The target was the cell division protein SepF from Mycoplasmatota: MFGKKRKETKPKTLLTSFDLMQTKTVLSSDELLDLCDVILGGRALLANFERIPVAEANRMLAFLSGAVYALNGQVHQTGPHTFLFAGEKEYLDGTLKQYIEDVK

The starting nanobody, numbered sequentially along its chain, was: QVQLQESGGGLVQAGGSLRLSCAASGTFFIFQSMGWYRQAPGKERELVASIFSSGSTNYADSVKGRFTISRDNAKNTVYLQMNSLKPEDTAVYYCAVSGGSLRGRGEKPRYWGQGTQVTVSS

All structures and changes in binding were predicted computationally, and none was confirmed by measurement.

## Step 1: G26N, R103D, R110G

Together, G26N, R103D and R110G were predicted to make the nanobody bind worse than the starting design, which remained the template for further edits. In CDR3, R103 had hydrogen-bonded to target N72, and R110 to the backbone of target I100, while G26 in CDR1 only grazed the surface. The variant could not be placed reliably, so losing the arginines' contacts was only a plausible cause.

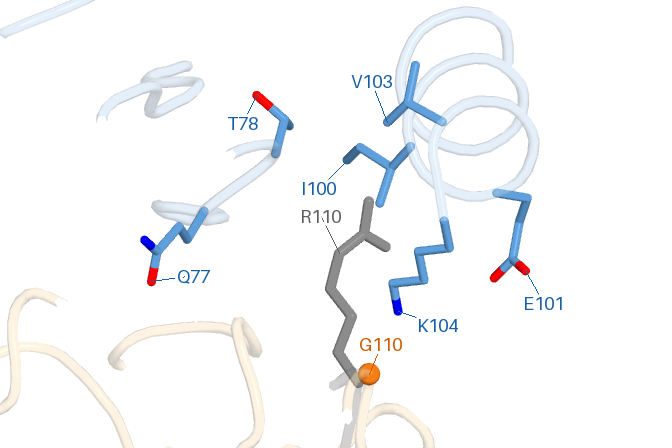
R110G near target I100 and K104, with the old side chain gray, the new residue orange and target residues blue. Throughout, dashed lines are the polar contacts of just the one model drawn; only those that persist from model to model count as bonds in the text.

## Step 2: T27K, F29I, R110K

For T27K, F29I and R110K, the computed verdict was weaker binding. In the template's CDR1, T27 hydrogen-bonded to target Q77, P80 and H81, and F29 lay against target V75 and F83. A long lysine may have suited the threonine's niche poorly, but no dependable pose emerged.

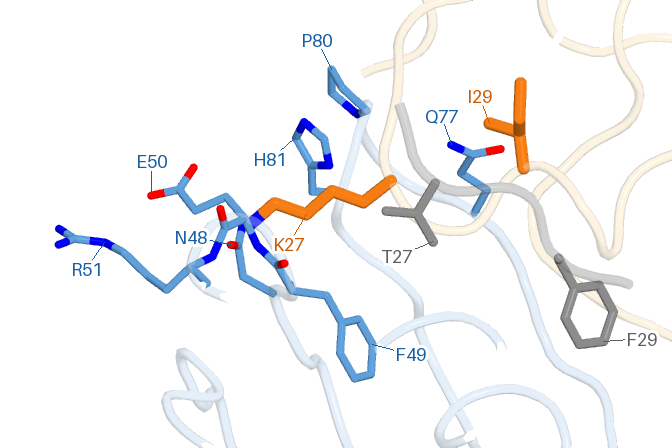
T27K and F29I, overlaid on the template's pose, near target Q77, P80 and H81.

## Step 3: S101N

S101N was expected to leave the nanobody less able to bind. This CDR3 serine had paired backbone to backbone with target strand residue V75. Asparagine could in principle do the same, and with the variant's placement uncertain, the contacts did not explain the loss.

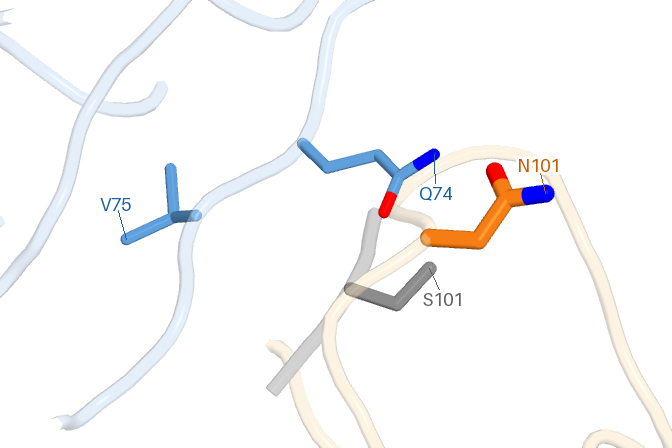
S101N beside target Q74 and V75.

## Step 4: F31L, F52P, R105E

Under F31L, F52P and R105E, predicted binding was better, and this became the template. In CDR1, F31 had only brushed target S65, whereas L31 settled against hydrophobic V75 and F83. The nanobody shifted, giving up T27's backbone bonds to target Q77 and P80 and gaining one from F28 to target N58. Positions 52 (CDR2) and 105 (CDR3) made no lasting contact before or after, so leucine seemed the likeliest contributor, though it was not isolated.

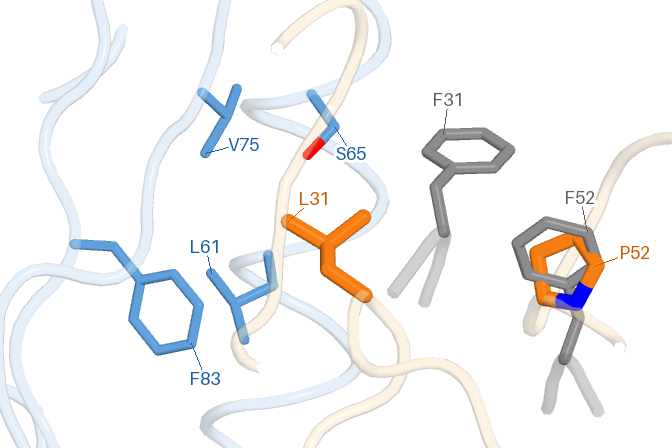
F31L and F52P, with target L61, S65, V75 and F83.

## Step 5: F29N, L102F

F29N with L102F made the nanobody bind worse in the prediction. N29 gained a hydrogen bond to target Q77 but lacked the ring's packing against V54, L61 and H81. In CDR3, F102 kept leucine's backbone bond to target V75 but lost touch with S65. The new polar contact probably did not repay the lost packing.

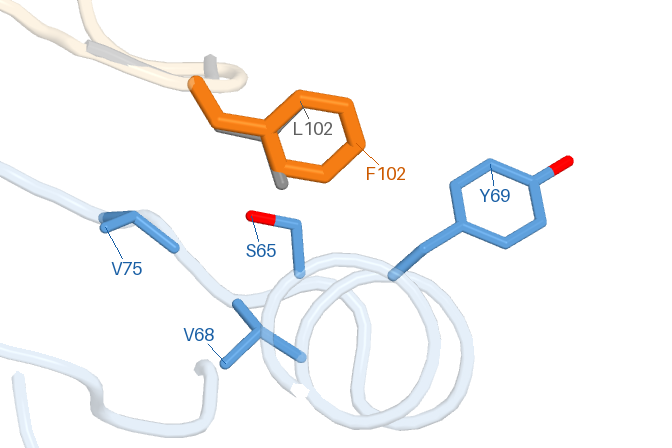
L102F among target S65, V68, Y69 and V75.

## Step 6: L31F, G99L

The computed effect of L31F with G99L was about neutral for binding, and the template stayed. Restoring F31 exchanged target V75 and F83 for S65, while L99 in CDR3 leaned on target Q77 and binder E107 gained a salt bridge to target K104. Gains and losses may have cancelled.

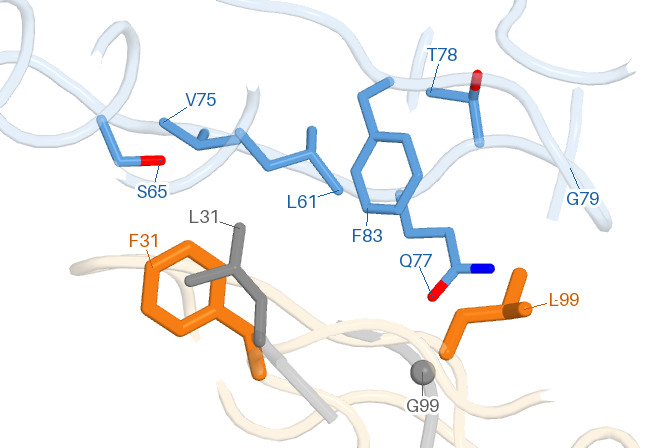
L31F and G99L near target S65, V75, Q77 and F83.

## Step 7: F29L, L102F

The F29L, L102F variant was expected to be far less able to bind, and had no trustworthy pose. The template's F29 had contacted target V54, L61, H81 and F83, and its L102 had contacted S65, Y69 and V75. This second setback involving F102 hinted that a ring fitted poorly between helix and strand, although position 29 changed both times.

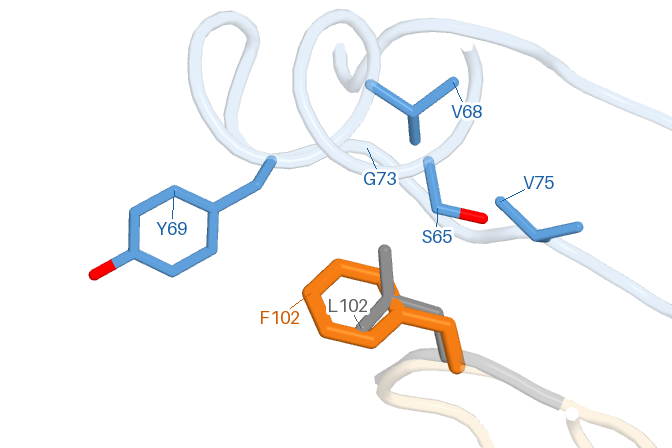
L102F beside target S65, Y69 and V75.

## Step 8: R103T

Under R103T, modelled binding was far worse. The template's arginine hydrogen-bonded to target N72 and the backbones of Y69 and G73, where a helix gave way to a loop. The variant's position was unresolved, but threonine was presumably too short to maintain that network.

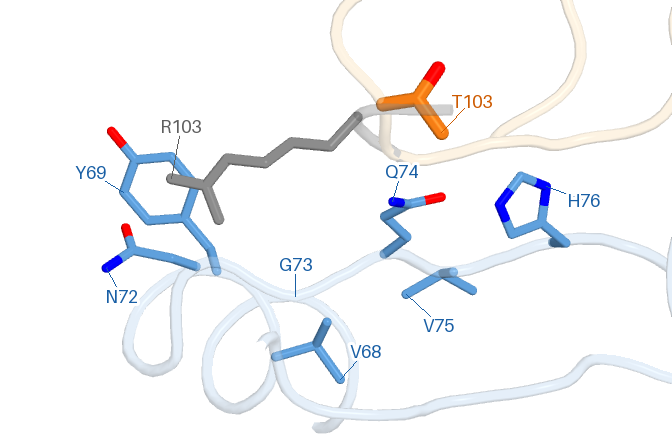
R103T near target Y69, N72 and G73.

## Step 9: I30H, E107L

I30H and E107L were predicted to make the nanobody bind far worse, with no convincing placement. In CDR1, I30 had rested against target helix residues N58, L61 and A62, while E107 in CDR3 scarcely reached target H76. A polar histidine on that largely nonpolar patch was the more likely culprit.

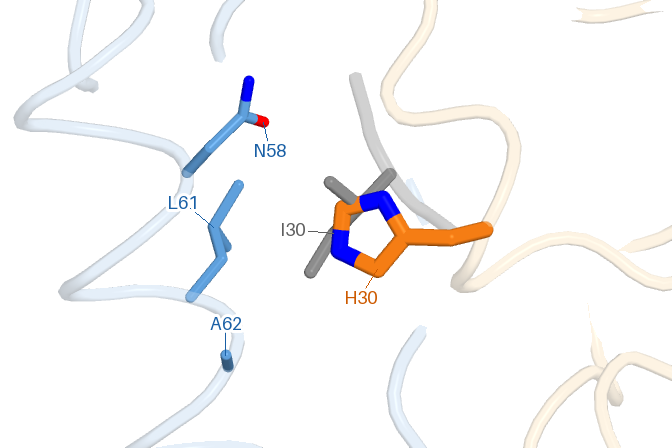
I30H beside target N58, L61 and A62.

## Step 10: L102S

For L102S, the computed verdict was strongly destabilizing for binding. No reliable complex emerged, but serine could hardly have replaced leucine's packing against target Y69 and V75. Because the backbone groups were unchanged, the loss suggested that the hydrophobic side chain itself mattered.

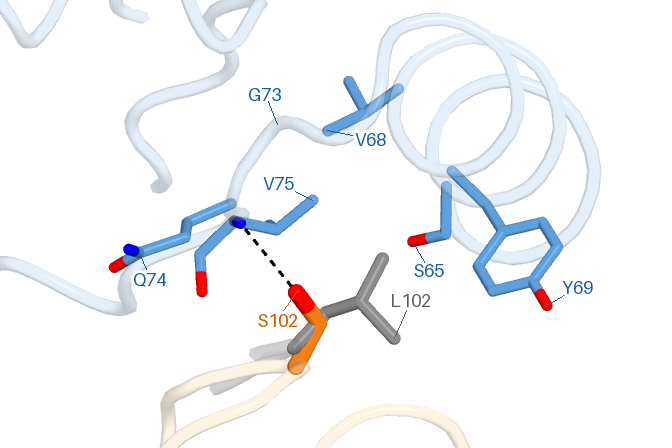
L102S among target S65, V68, Y69 and V75.

## Step 11: F29L, L31F

F29L with L31F was expected to leave the nanobody far less able to bind, and its pose was uncertain. Both template residues had touched target F83, so changing them together may have loosened CDR1's hold on that hydrophobic surface.

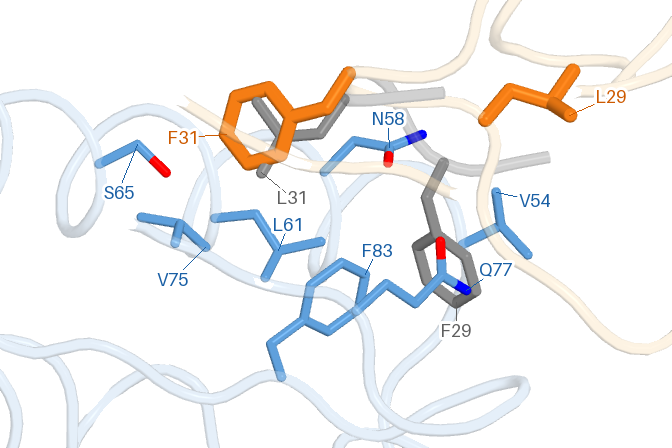
F29L and L31F near target V54, L61, V75 and F83.

## Step 12: S101N, R103T

Under S101N and R103T, predicted binding was far worse, without a credible pose. S101 only skimmed target V75 and H76 in this template. R103T alone had already caused a large drop, so losing the arginine's bonds around target N72 was probably explanation enough.

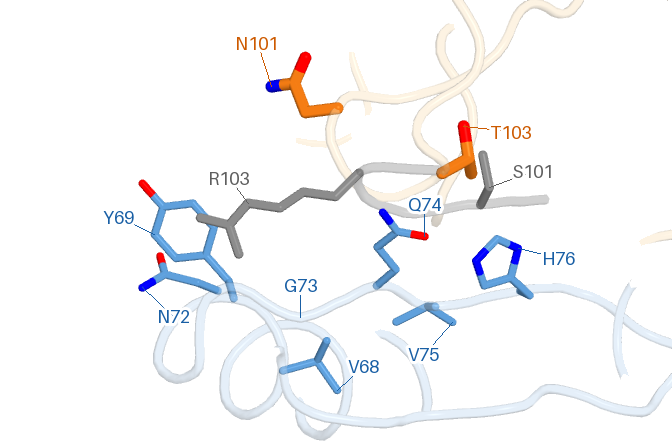
R103T and S101N near target Y69, N72, V75 and H76.

## Step 13: R103D

R103D, now alone, made the nanobody bind far worse in the prediction. Its new contacts could not be established. Aspartate is short and negative, and cannot donate hydrogen bonds to backbone carbonyls as arginine does, which likely made it a poor partner for target Y69 and G73.

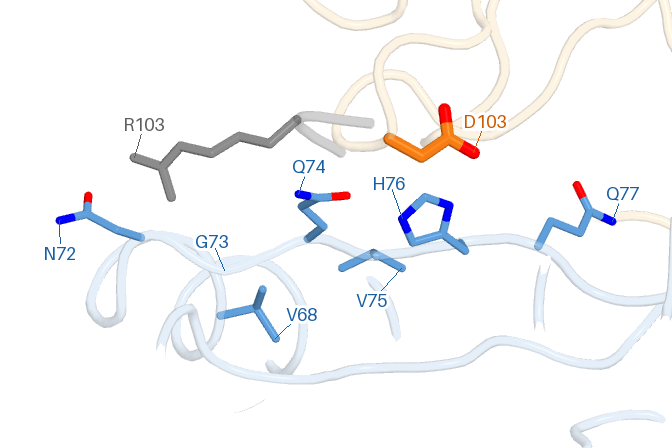
R103D beside target N72, G73 and Q74.

## Step 14: L31M, R110F

The pair L31M and R110F was computed to destabilize binding. M31 kept target V75 and F83 and added L61, and F110 lay against target Q77 and G79, which arginine had hardly reached. However, binder F29 left target V54 and L61, and binder F28 gained packing but lost its backbone bond to target N58. This CDR1 rearrangement may have outweighed the local gains.

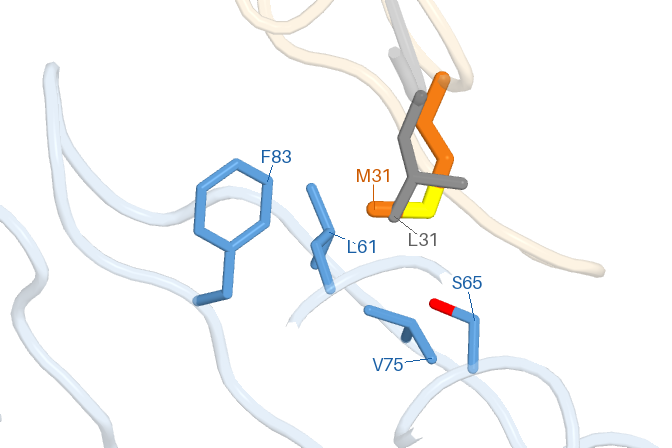
L31M among target L61, S65, V75 and F83.

## Step 15: F29L, Q32S

The F29L, Q32S variant was expected to be better able to bind, and became the template. L29 kept none of phenylalanine's steady contacts, and CDR1 position 32 still only grazed target Q77. The pose moved: binder T27 gained hydrogen bonds to target Q77 and P80, while binder F28 and I30 lost theirs to target N58. Since F29L had fared badly with other partners, the smaller S32 may have permitted this reseating, though the edited residues' own contacts did not explain the gain.

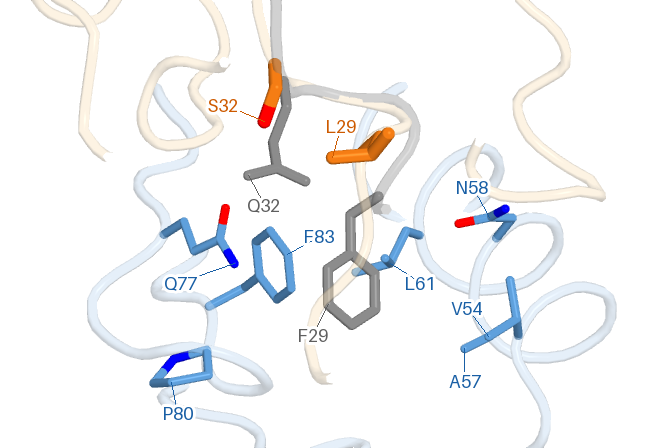
F29L and Q32S, with target V54, N58, L61 and Q77.

## Step 16: I30M

Under I30M, modelled binding was better, and the edit entered the template. M30 retained isoleucine's packing against target N58 and L61, reached A62, and restored the backbone bond to N58. The binder's framework N76 also gained a hydrogen bond to target N58. Flexible, unbranched methionine probably followed the helix surface more closely.

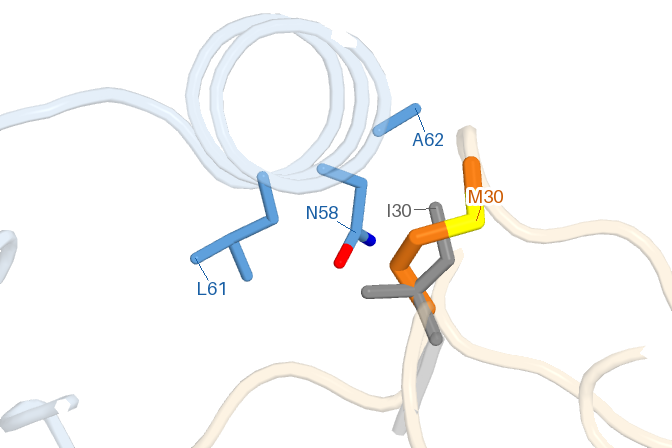
I30M against target N58, L61 and A62.

## Step 17: R103Y, E105T

R103Y and E105T were predicted to make the nanobody bind far worse. Y103 still touched target Y69 but made none of arginine's hydrogen bonds, and T105 lost the salt bridge that E105 had by now formed with target K104. Aromatic packing apparently could not replace those polar interactions.

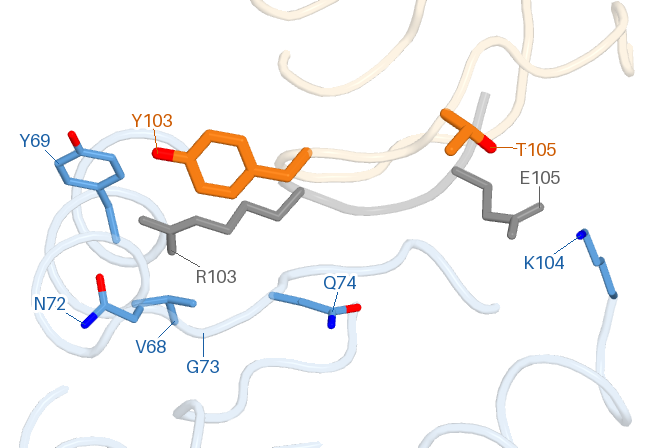
R103Y and E105T near target Y69, N72, G73 and K104.

## Step 18: G26F, R103N

For G26F with R103N, the computed verdict was much weaker binding, with no well-defined pose. G26's backbone had hydrogen-bonded to target H81, and a bulky ring may have disturbed it. Asparagine probably also lacked arginine's reach toward target Y69 and G73, but the effects could not be separated.

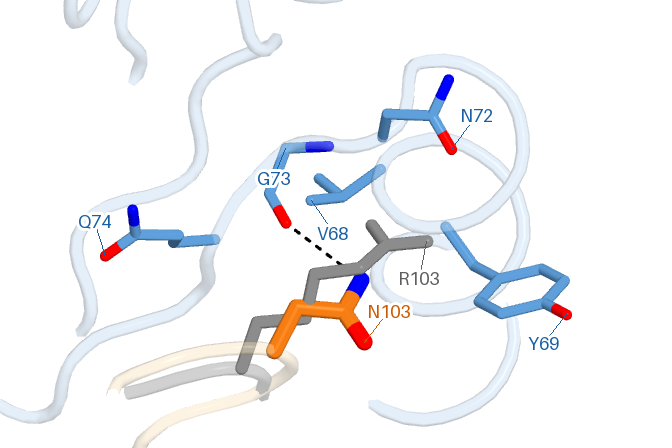
R103N near target Y69, N72 and G73.

## The final design and what the predictions favored

The best design came from step 16. It carried F29L, I30M, F31L, Q32S, F52P and R105E, and was predicted to bind far better than the start, with a confidently modelled interface.

Its sequence was: QVQLQESGGGLVQAGGSLRLSCAASGTFLMLSSMGWYRQAPGKERELVASIPSSGSTNYADSVKGRFTISRDNAKNTVYLQMNSLKPEDTAVYYCAVSGGSLRGEGEKPRYWGQGTQVTVSS

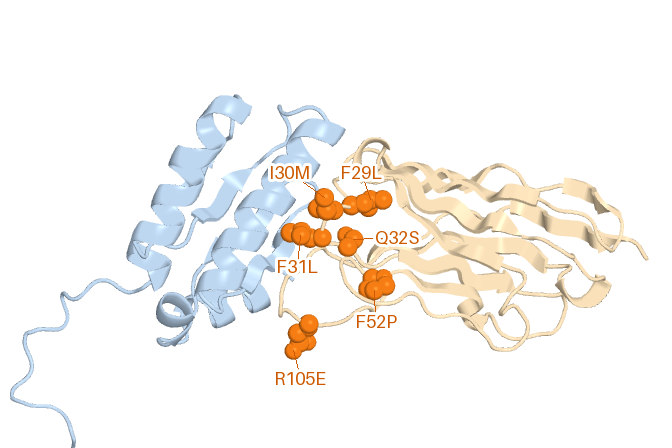
The final complex, with the target pale blue, the binder pale orange and side chains differing from the start as orange spheres.

In CDR1, the predictions favored hydrophobic side chains covering the target's helix and neighboring strands. The binder's aromatic F28 lay against target F49, V54, A57, L61, H81 and F83, its flexible M30 against L61 and A62, and its L31 against L61, S65, V75 and F83. Hydrogen bonds bordered this patch: target N58 engaged the binder's L29 and M30 backbones and its framework, while binder G26 and T27 held target H81, Q77 and P80. The preferred side chain at binder position 29 depended on the accompanying edits.

In CDR3, they favored leucine at 102, packed between helix and strand and backbone-paired with target V75, and arginine at 103, bonding to target Y69, N72 and G73. Glutamate at 105 complemented target K104, though its contribution was never isolated.

The clearest things to avoid were replacing binder R103, putting serine at 102 and putting asparagine at 101. On the weaker evidence of combined edits, the predictions also disfavored phenylalanine at 102 and histidine at 30.